# Substitutions in a minibinder against a DUF7793 protein

Target, a DUF7793 domain-containing protein from Cytophagales: MIRKQRETDKVKFRLGADKVLYIECAPNTIMTLQDGKESTKIGHELTEGKPHPLLCDLTNVVKMTQECRQHFAGPEHAEIFNKCALIITSPISRIIGNFFLGANKPLKPTKLFTSREAGLKWLKEK

Starting minibinder, 89 residues: LYEFLNELFDKAQDSGSPEKFKAVTIVQALARKIKKASGLEDEDYDYIDEEYYEEIMSEMTEEEIVKTLQNNFTEEELAKIVEGLKKLQ

Predicted complex (target, then binder):
């Protein structure tokens, strides 16, 4: 049962009963800076300003701009999470996810997974 | 170097070229090798997908690496890359 959710034309957000914030995108999504800022704002609203574990599924993302990547790695976005599992099941999402971590270094623990199950297991550790 | 790599990655995304993505990844892999050789590794290294970088680099000779970089970057871009890599030492 989903306690809270929000949806834009690009992104779906769901705060689970397990306190994990689940984030996934519509097919063929291009993420710009404005999309990143909106996502952080929605994350703040759903978490009521308390950092939560994030499960962020990049499978449907086909492009993420430099400004968006820098925003997600920056201090404003870091306010909404304590750990982030990035799910990279598509070929392009694997490229984007690996580049993001290699070049931008998020301010909170962030790790790549090829399955949601592995990511959830990691989010629940400690 | 990393700010410039972000610009290059955006160009690769705009082009849709697998070879441009590969060229950017090669630069990241080289930067990582230099940092490891210099003992300047970060605590966050456990979160990076090392197998991804090794898959790409293990298939290439030095000549293929140089050709890939030369085919996908301008002389000006290559100069900035080389300068950035030297600063990691």
């Amino acid at each position: 049962m989903i306690r809270k959710q929000r949806e834009t034309d690009k992104v779906k957000f769901r705060l689970g009963a397990d306190k994990v914030l689940y984030i996934e995108c519509a097919p063929n999504t291009i993420m710009t800076l404005q999309d990143g800022k909106e996502s952080t704002k929605i994350g703040h609203e759903l978490t009521e300003g308390k950092p939560h574990p994030l499960l962020c599924d990049l499978t449907n993302v086909v492009k993420m701009t430099q400004e968006c990547r820098q925003h997600f790695a920056g201090p404003e976005h870091a306010e909404i999470f304590n750990k982030c599992a990035l799910i990279i099941t598509s070929p392009i999402s694997r490229i984007i996810g690996n580049f993001f971590l290699g070049a931008n270094k998020p301010l909170k623990p962030t790790k790549l997974f090829t399955s949601r199950e592995a990511g959830l297991k990691w989010l629940k550790e400690k | 170097l990393y700010e410039f790599l972000n610009e290059l990655f955006d160009k690769a995304q705009d082009s849709g070229s697998p070879e441009k993505f590969k060229a950017v990844t090669i630069v990241q892999a080289l930067a990582r090798k230099i940092k490891k050789a210099s003992g300047l590794e970060d605590e966050d290294y456990d979160y990076i997908d090392e197998e991804y970088y090794e898959e790409i680099m293990s298939e290439m000779t030095e000549e293929e690496i140089v050709k890939t970089l030369q085919n996908n970057f301008t002389e000006e871009e290559l100069a900035k890359i080389v300068e950035g890599l030297k600063k990691l030492q």

The target's site has a hydrophobic centre of Ile92, Ile95, Ile96 and Phe99, covered by the binder's first two helices. Helix 1 also meets a polar edge at target Lys63, Gln66 and Arg69. A binder loop runs past target Pro109 to Lys111, and helix 3 faces target Arg94 and Asn98.

All structures here are predicted, and every binding outcome is computed from them, not measured. Each step alters the working design, the best so far, and only improvements carry forward.

## Arg32→Lys

Problem: What does Arg32→Lys do in binder helix 2?

Solution: It is predicted to be tolerated, without gain. Both side chains are positive and neither holds a lasting target contact, which probably explains the indifference. Arg32 stays.

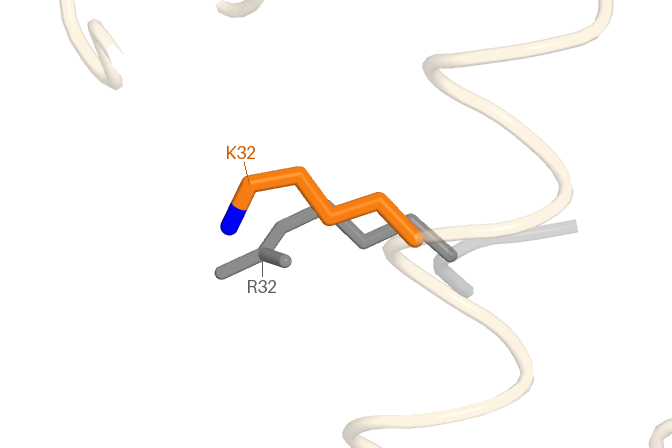
Arg32→Lys, with the old side chain gray and the new orange; target residues, blue in other close-ups, are too distant to appear. Dashes in these pictures mark polar contacts in a single prediction; only those that persist from model to model count as bonds in the text.

## Gln13→Asp

Problem: How does Gln13→Asp fare in helix 1?

Solution: The modelled interaction gets far weaker. Gln13 rests against target Lys63 and hydrogen-bonds to the backbone of target Met64, whereas the variant cannot be placed reliably. Aspartate is shorter and lacks an amide donor, so it may be unable to make that bond.

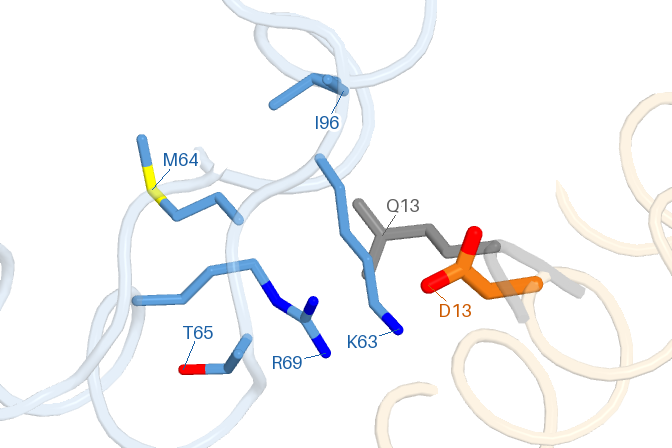
Gln13→Asp beside target Lys63, Met64 and Thr65.

## Tyr52→Ser and Tyr53→Asn

Problem: What follows from Tyr52→Ser and Tyr53→Asn in helix 3?

Solution: The variant is less likely to bind, by the model, and its placement becomes uncertain. Tyr52 lies against target Arg94 and Asn98, while Tyr53 hydrogen-bonds to the latter's backbone. Smaller side chains may fall short of these partners, though the two effects cannot be separated.

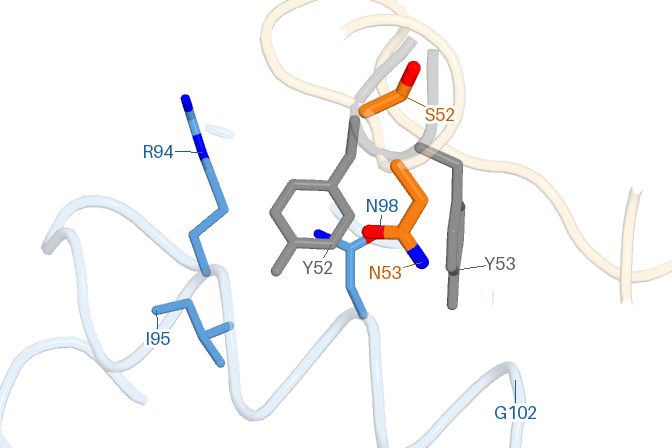
Tyr52→Ser and Tyr53→Asn near target Arg94 and Asn98.

## Glu7→His and Phe9→Asp

Problem: How does helix 1 take Glu7→His with Phe9→Asp?

Solution: The pair is predicted to be severely damaging, leaving no dependable binding mode. Glu7 only grazes target Gln66, but Phe9 nestles among target Arg69, Ile95, Ile96 and Phe99. Putting a charge into that largely hydrophobic patch is the likelier cause, although it is not tested alone.

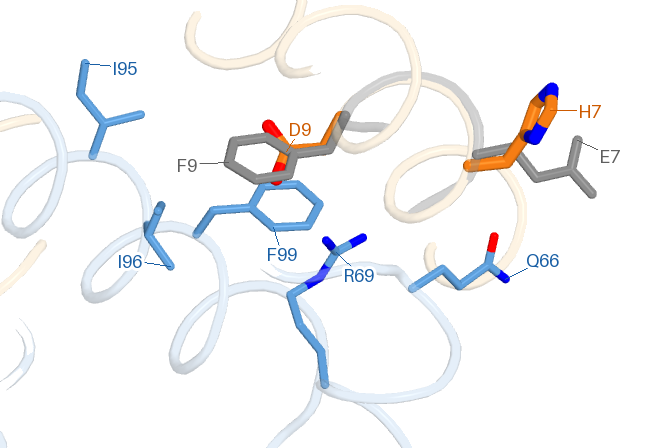
Phe9→Asp and Glu7→His, overlaid on the earlier pose, near target Gln66, Ile95, Ile96 and Phe99.

## Glu7→Lys and Ile48→Tyr

Problem: What comes of Glu7→Lys in helix 1 and Ile48→Tyr in the loop?

Solution: Together they are expected to enhance affinity, and both enter the working design. Lys7, like the glutamate, only brushes target Gln66. Tyr48 reaches target Leu101 and Gly102, where isoleucine has no consistent contact. Binder Asp49 and Tyr53 add contacts with target Asn98, and binder Tyr52 with target Ile95. A closer fit here may help, but neither substitution can claim the gain alone.

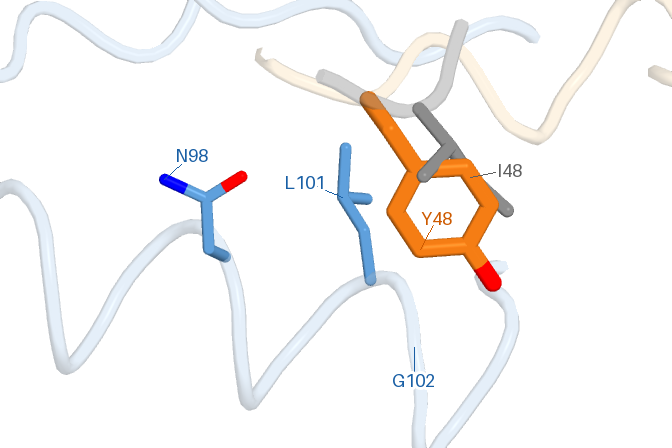
Ile48→Tyr beside target Asn98, Leu101 and Gly102.

## Tyr48→Glu and Tyr53→Leu

Problem: What happens with Tyr48→Glu in the loop and Tyr53→Leu in helix 3?

Solution: The modelled interaction holds about level, so the working design stands. Glu48 keeps target Gly102 but loses Leu101, and Leu53 gives up the tyrosine's packing and hydrogen bond at target Asn98. Some packing elsewhere also goes. Neither ring appears essential.

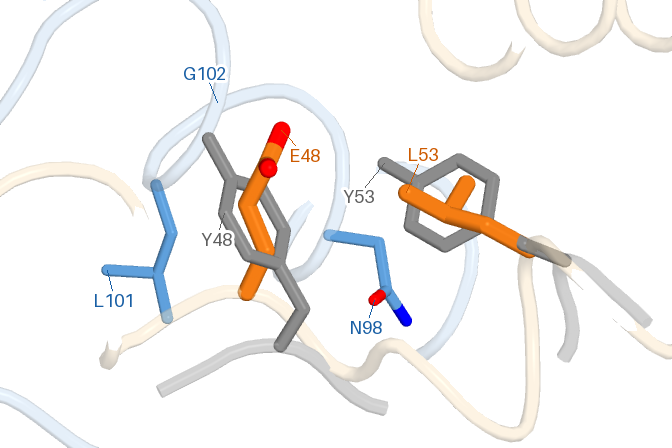
Tyr48→Glu and Tyr53→Leu near target Asn98, Leu101 and Gly102.

## Asn6→Thr and Lys7→Tyr

Problem: How do Asn6→Thr and Lys7→Tyr perform in helix 1?

Solution: The variant underperforms in silico. Asn6 touches target Gln66 and Phe99 and hydrogen-bonds to target Arg69 and Asn104; Thr6 retains only the Gln66 contact. Tyr7 finds no regular partner, and binder Asp10 loses hold of target Thr65 and Gln66. The thinner polar network plausibly explains the pair's decline.

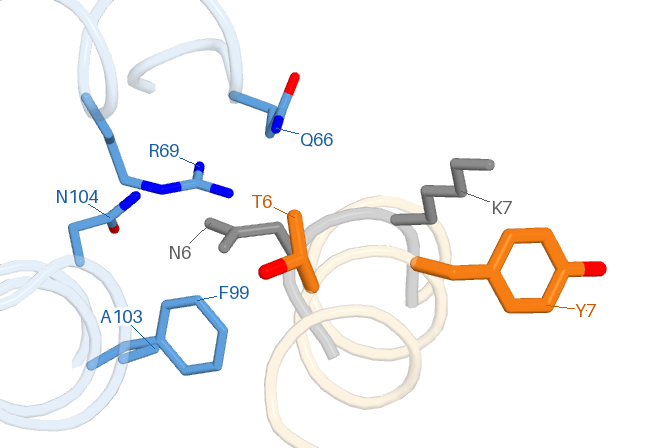
Asn6→Thr and Lys7→Tyr near target Gln66, Arg69 and Asn104.

## Gln13→Met

Problem: What is the effect of Gln13→Met in helix 1?

Solution: It is expected to reduce affinity sharply, and no trustworthy complex emerges. Methionine roughly matches glutamine's length but cannot donate a hydrogen bond to the backbone of target Met64. Reach alone seems insufficient.

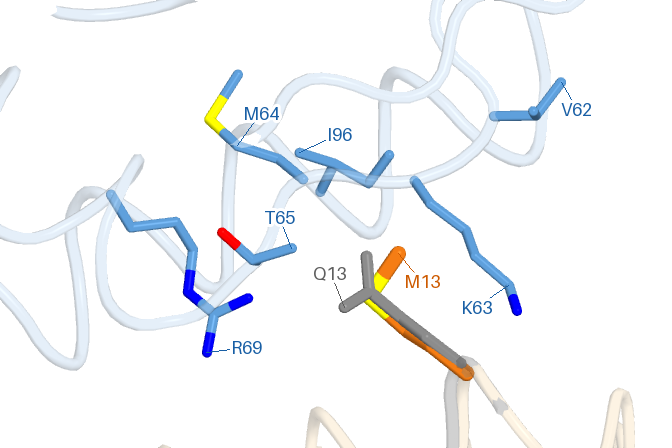
Gln13→Met beside target Val62, Lys63 and Met64.

## Tyr48→Leu

Problem: How does the loop respond to Tyr48→Leu?

Solution: By the model, binding is about as likely as before, and Tyr48 stays. Leucine loses the packing against target Leu101 and Gly102, and binder Asp49 loses a hydrogen bond to target Asn98. These contacts, gained alongside Tyr48, therefore seem to contribute little.

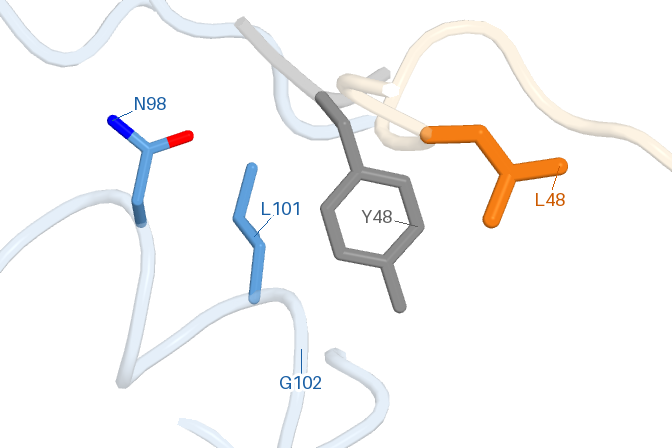
Tyr48→Leu near target Asn98, Leu101 and Gly102.

## Asn6→Leu and Tyr45→Phe

Problem: What results from Asn6→Leu in helix 1 with Tyr45→Phe in the loop?

Solution: This design underperforms heavily in silico, with no settled position on the target. Phenylalanine preserves the ring that Tyr45 sets against target Lys108 and Pro109, whereas leucine removes the amide that bonds to target Arg69 and Asn104. That makes position 6 the stronger suspect, without proving it.

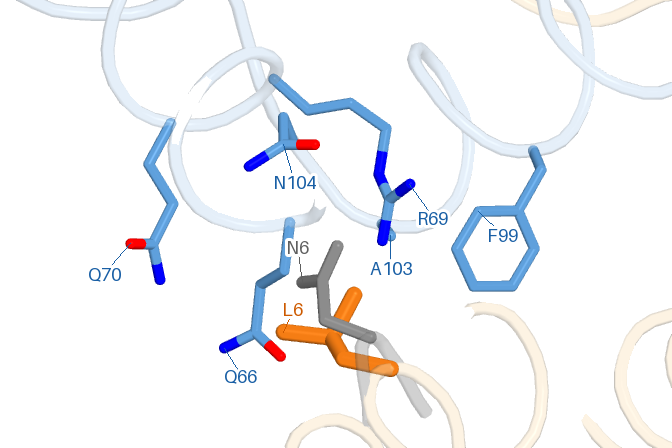
Asn6→Leu among target Gln66, Arg69, Phe99 and Asn104.

## Gln28→Thr and Tyr48→Ile

Problem: Where do Gln28→Thr in helix 2 and Tyr48→Ile in the loop lead?

Solution: The modelled interaction gets stronger, and both are kept, returning position 48 to its original residue. Thr28 trades glutamine's packing and backbone hydrogen bond at target Phe99 for contact with target Gly102. Ile48 only skims target Leu101 and Gly102. Binder Tyr45 gains target Leu107, while binder Asp49 loses its bonds to target Arg94 and Asn98. These mixed changes do not clearly explain the gain.

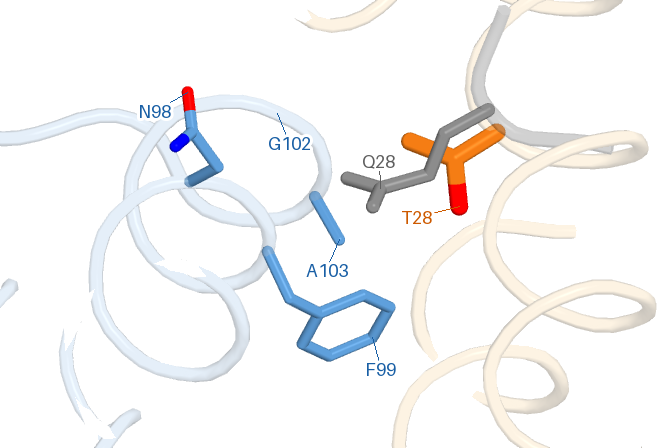
Gln28→Thr beside target Phe99, Gly102 and Ala103.

## Glu3→Arg and Gln13→Val

Problem: What do Glu3→Arg and Gln13→Val do in helix 1?

Solution: The model finds the variant much less likely to bind and cannot position it with confidence. Glu3 lies at the fringe of target Gln66 and Gln70. Valine, like aspartate and methionine, lacks Gln13's donor for target Met64, a plausible cause, though Arg3 may contribute.

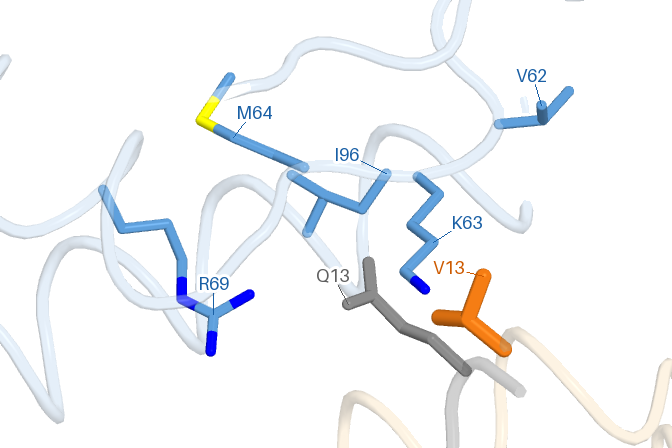
Gln13→Val near target Val62, Lys63 and Met64.

## Asp10→Trp and Tyr53→Thr

Problem: How does Asp10→Trp in helix 1 fare with Tyr53→Thr in helix 3?

Solution: A large loss of affinity is expected, and the binding geometry becomes unclear. Asp10 forms a salt bridge with target Arg69 and a hydrogen bond to the backbone of target Gln66, roles that ill suit bulky, neutral tryptophan. Losing Tyr53's bond to target Asn98 is tolerated in an earlier pair, so suspicion leans toward position 10.

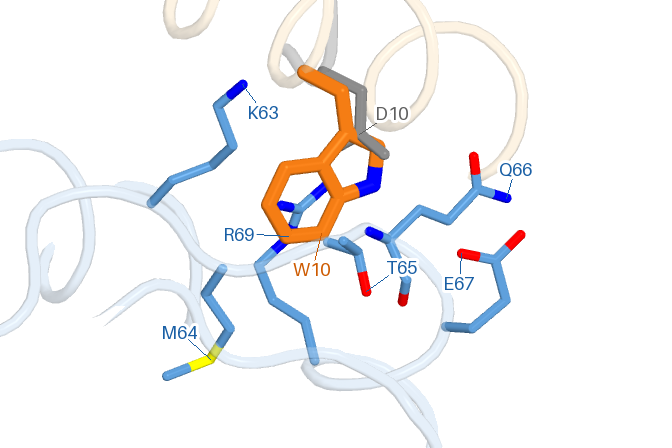
Asp10→Trp, overlaid on the earlier pose, near target Thr65, Gln66 and Arg69.

## Asp46→Leu

Problem: What does Asp46→Leu change in the loop?

Solution: It is predicted to be advantageous and joins the working design. Aspartate touches only target Pro106, while leucine also lies against target Lys105. The proline ring and lysine's hydrocarbon stem probably suit a nonpolar neighbour. The gain comes despite binder Thr28 losing contact with target Gly102.

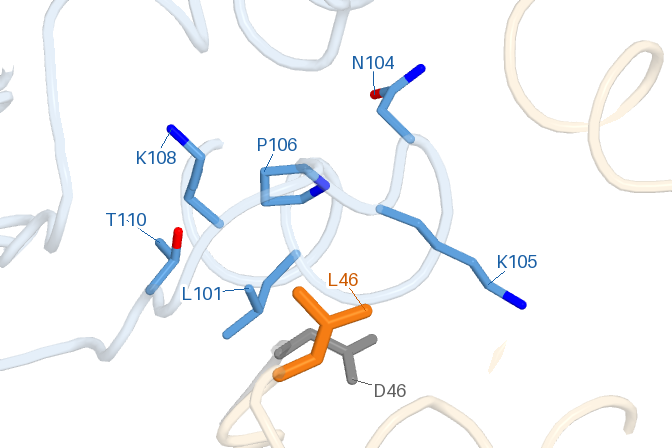
Asp46→Leu beside target Leu101, Lys105 and Pro106.

## Tyr52→Asp

Problem: How does helix 3 take Tyr52→Asp?

Solution: The modelled interaction weakens greatly, and the binder's placement is in doubt. Although aspartate could in principle pair with target Arg94, it apparently cannot replace the broad ring lying against target Arg94 and Asn98. This fits the earlier decline involving Ser52.

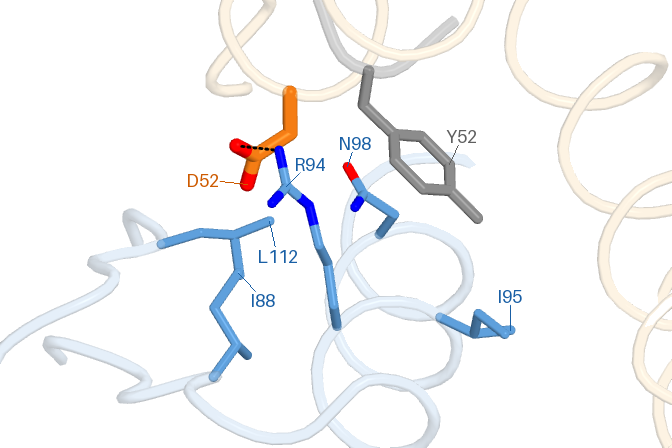
Tyr52→Asp near target Arg94, Ile95 and Asn98.

## Asn6→Gln and Tyr52→Asp

Problem: What if Asn6→Gln in helix 1 accompanies Tyr52→Asp?

Solution: The combination is predicted to be highly damaging, again without a reliable complex. Glutamine's extra length might misalign the bonds to target Arg69 and Asn104, but Asp52 alone produces a large drop, so little can be concluded about Gln6.

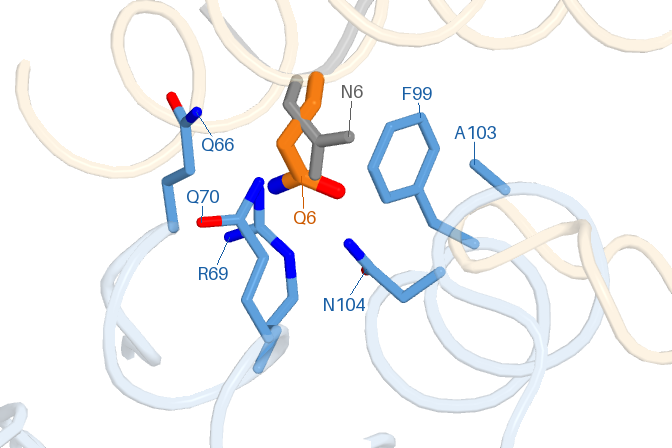
Asn6→Gln, overlaid on the earlier pose, near target Gln66, Arg69 and Asn104.

## Asn6→Asp

Problem: What follows from Asn6→Asp in helix 1?

Solution: Binding becomes less likely, by the model. Asp6 forms a salt bridge with target Arg69 and hydrogen-bonds to target Gln70 and Asn104, but loses asparagine's contact with target Phe99. Stripping water from a charged group may cost more than the new bonds repay.

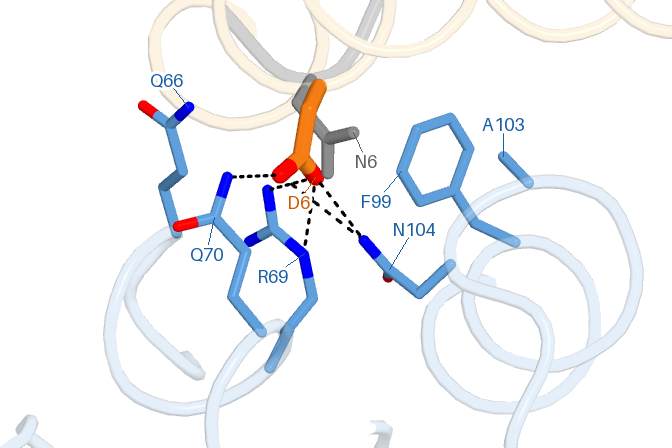
Asn6→Asp among target Arg69, Gln70, Phe99 and Asn104.

## Tyr2→Leu and Leu46→Phe

Problem: How do Tyr2→Leu in helix 1 and Leu46→Phe in the loop perform?

Solution: In silico, the pair underperforms by a wide margin. Leu2 still meets target Ala103, and Phe46 still meets target Lys105 and Pro106. However, binder Asp42 loses its salt bridge to target Lys105, and binder Tyr45 its contact with target Lys108. The larger ring may shift the loop, but these contacts only partly explain the drop, and either substitution could be responsible.

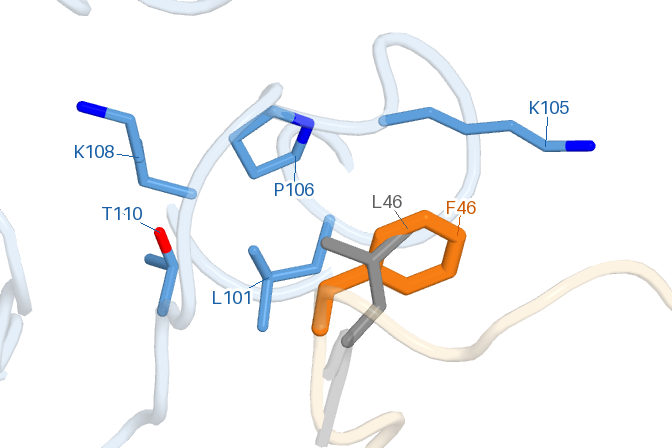
Leu46→Phe beside target Lys105, Pro106 and Lys108.

## Glu7→Lys, Gln28→Thr and Asp46→Leu together

The best design carries these three substitutions and far outperforms the start in silico, with a confidently predicted interface.

Final sequence: LYEFLNKLFDKAQDSGSPEKFKAVTIVTALARKIKKASGLEDEDYLYIDEEYYEEIMSEMTEEEIVKTLQNNFTEEELAKIVEGLKKLQ

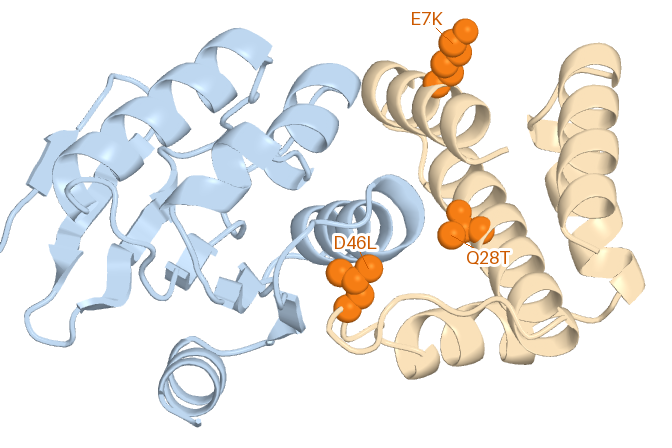
The final complex, with the target pale blue, the binder pale orange and side chains that differ from the start as orange spheres.

## What does this target want from a binder?

The predictions favor hydrophobic cover for the target's centre, supplied by binder Phe9 with Leu5, Phe21 and Val24. At the polar edge they favor neutral amides at binder Asn6 and Gln13, and a small acid at binder Asp10 facing target Arg69. They also favor binder Tyr52's ring against target Arg94 and Asn98, and binder Leu46 against target Lys105 and Pro106. The case for Phe9 and Asp10 rests on contacts and paired substitutions only.

Binder positions 32, 48 and 53 appear more forgiving. The predictions argue against removing the amides at positions 6 and 13, placing aspartate at 9 or 52, or disturbing the loop's hold around target Lys105. They also show that an added salt bridge need not strengthen the modelled interaction.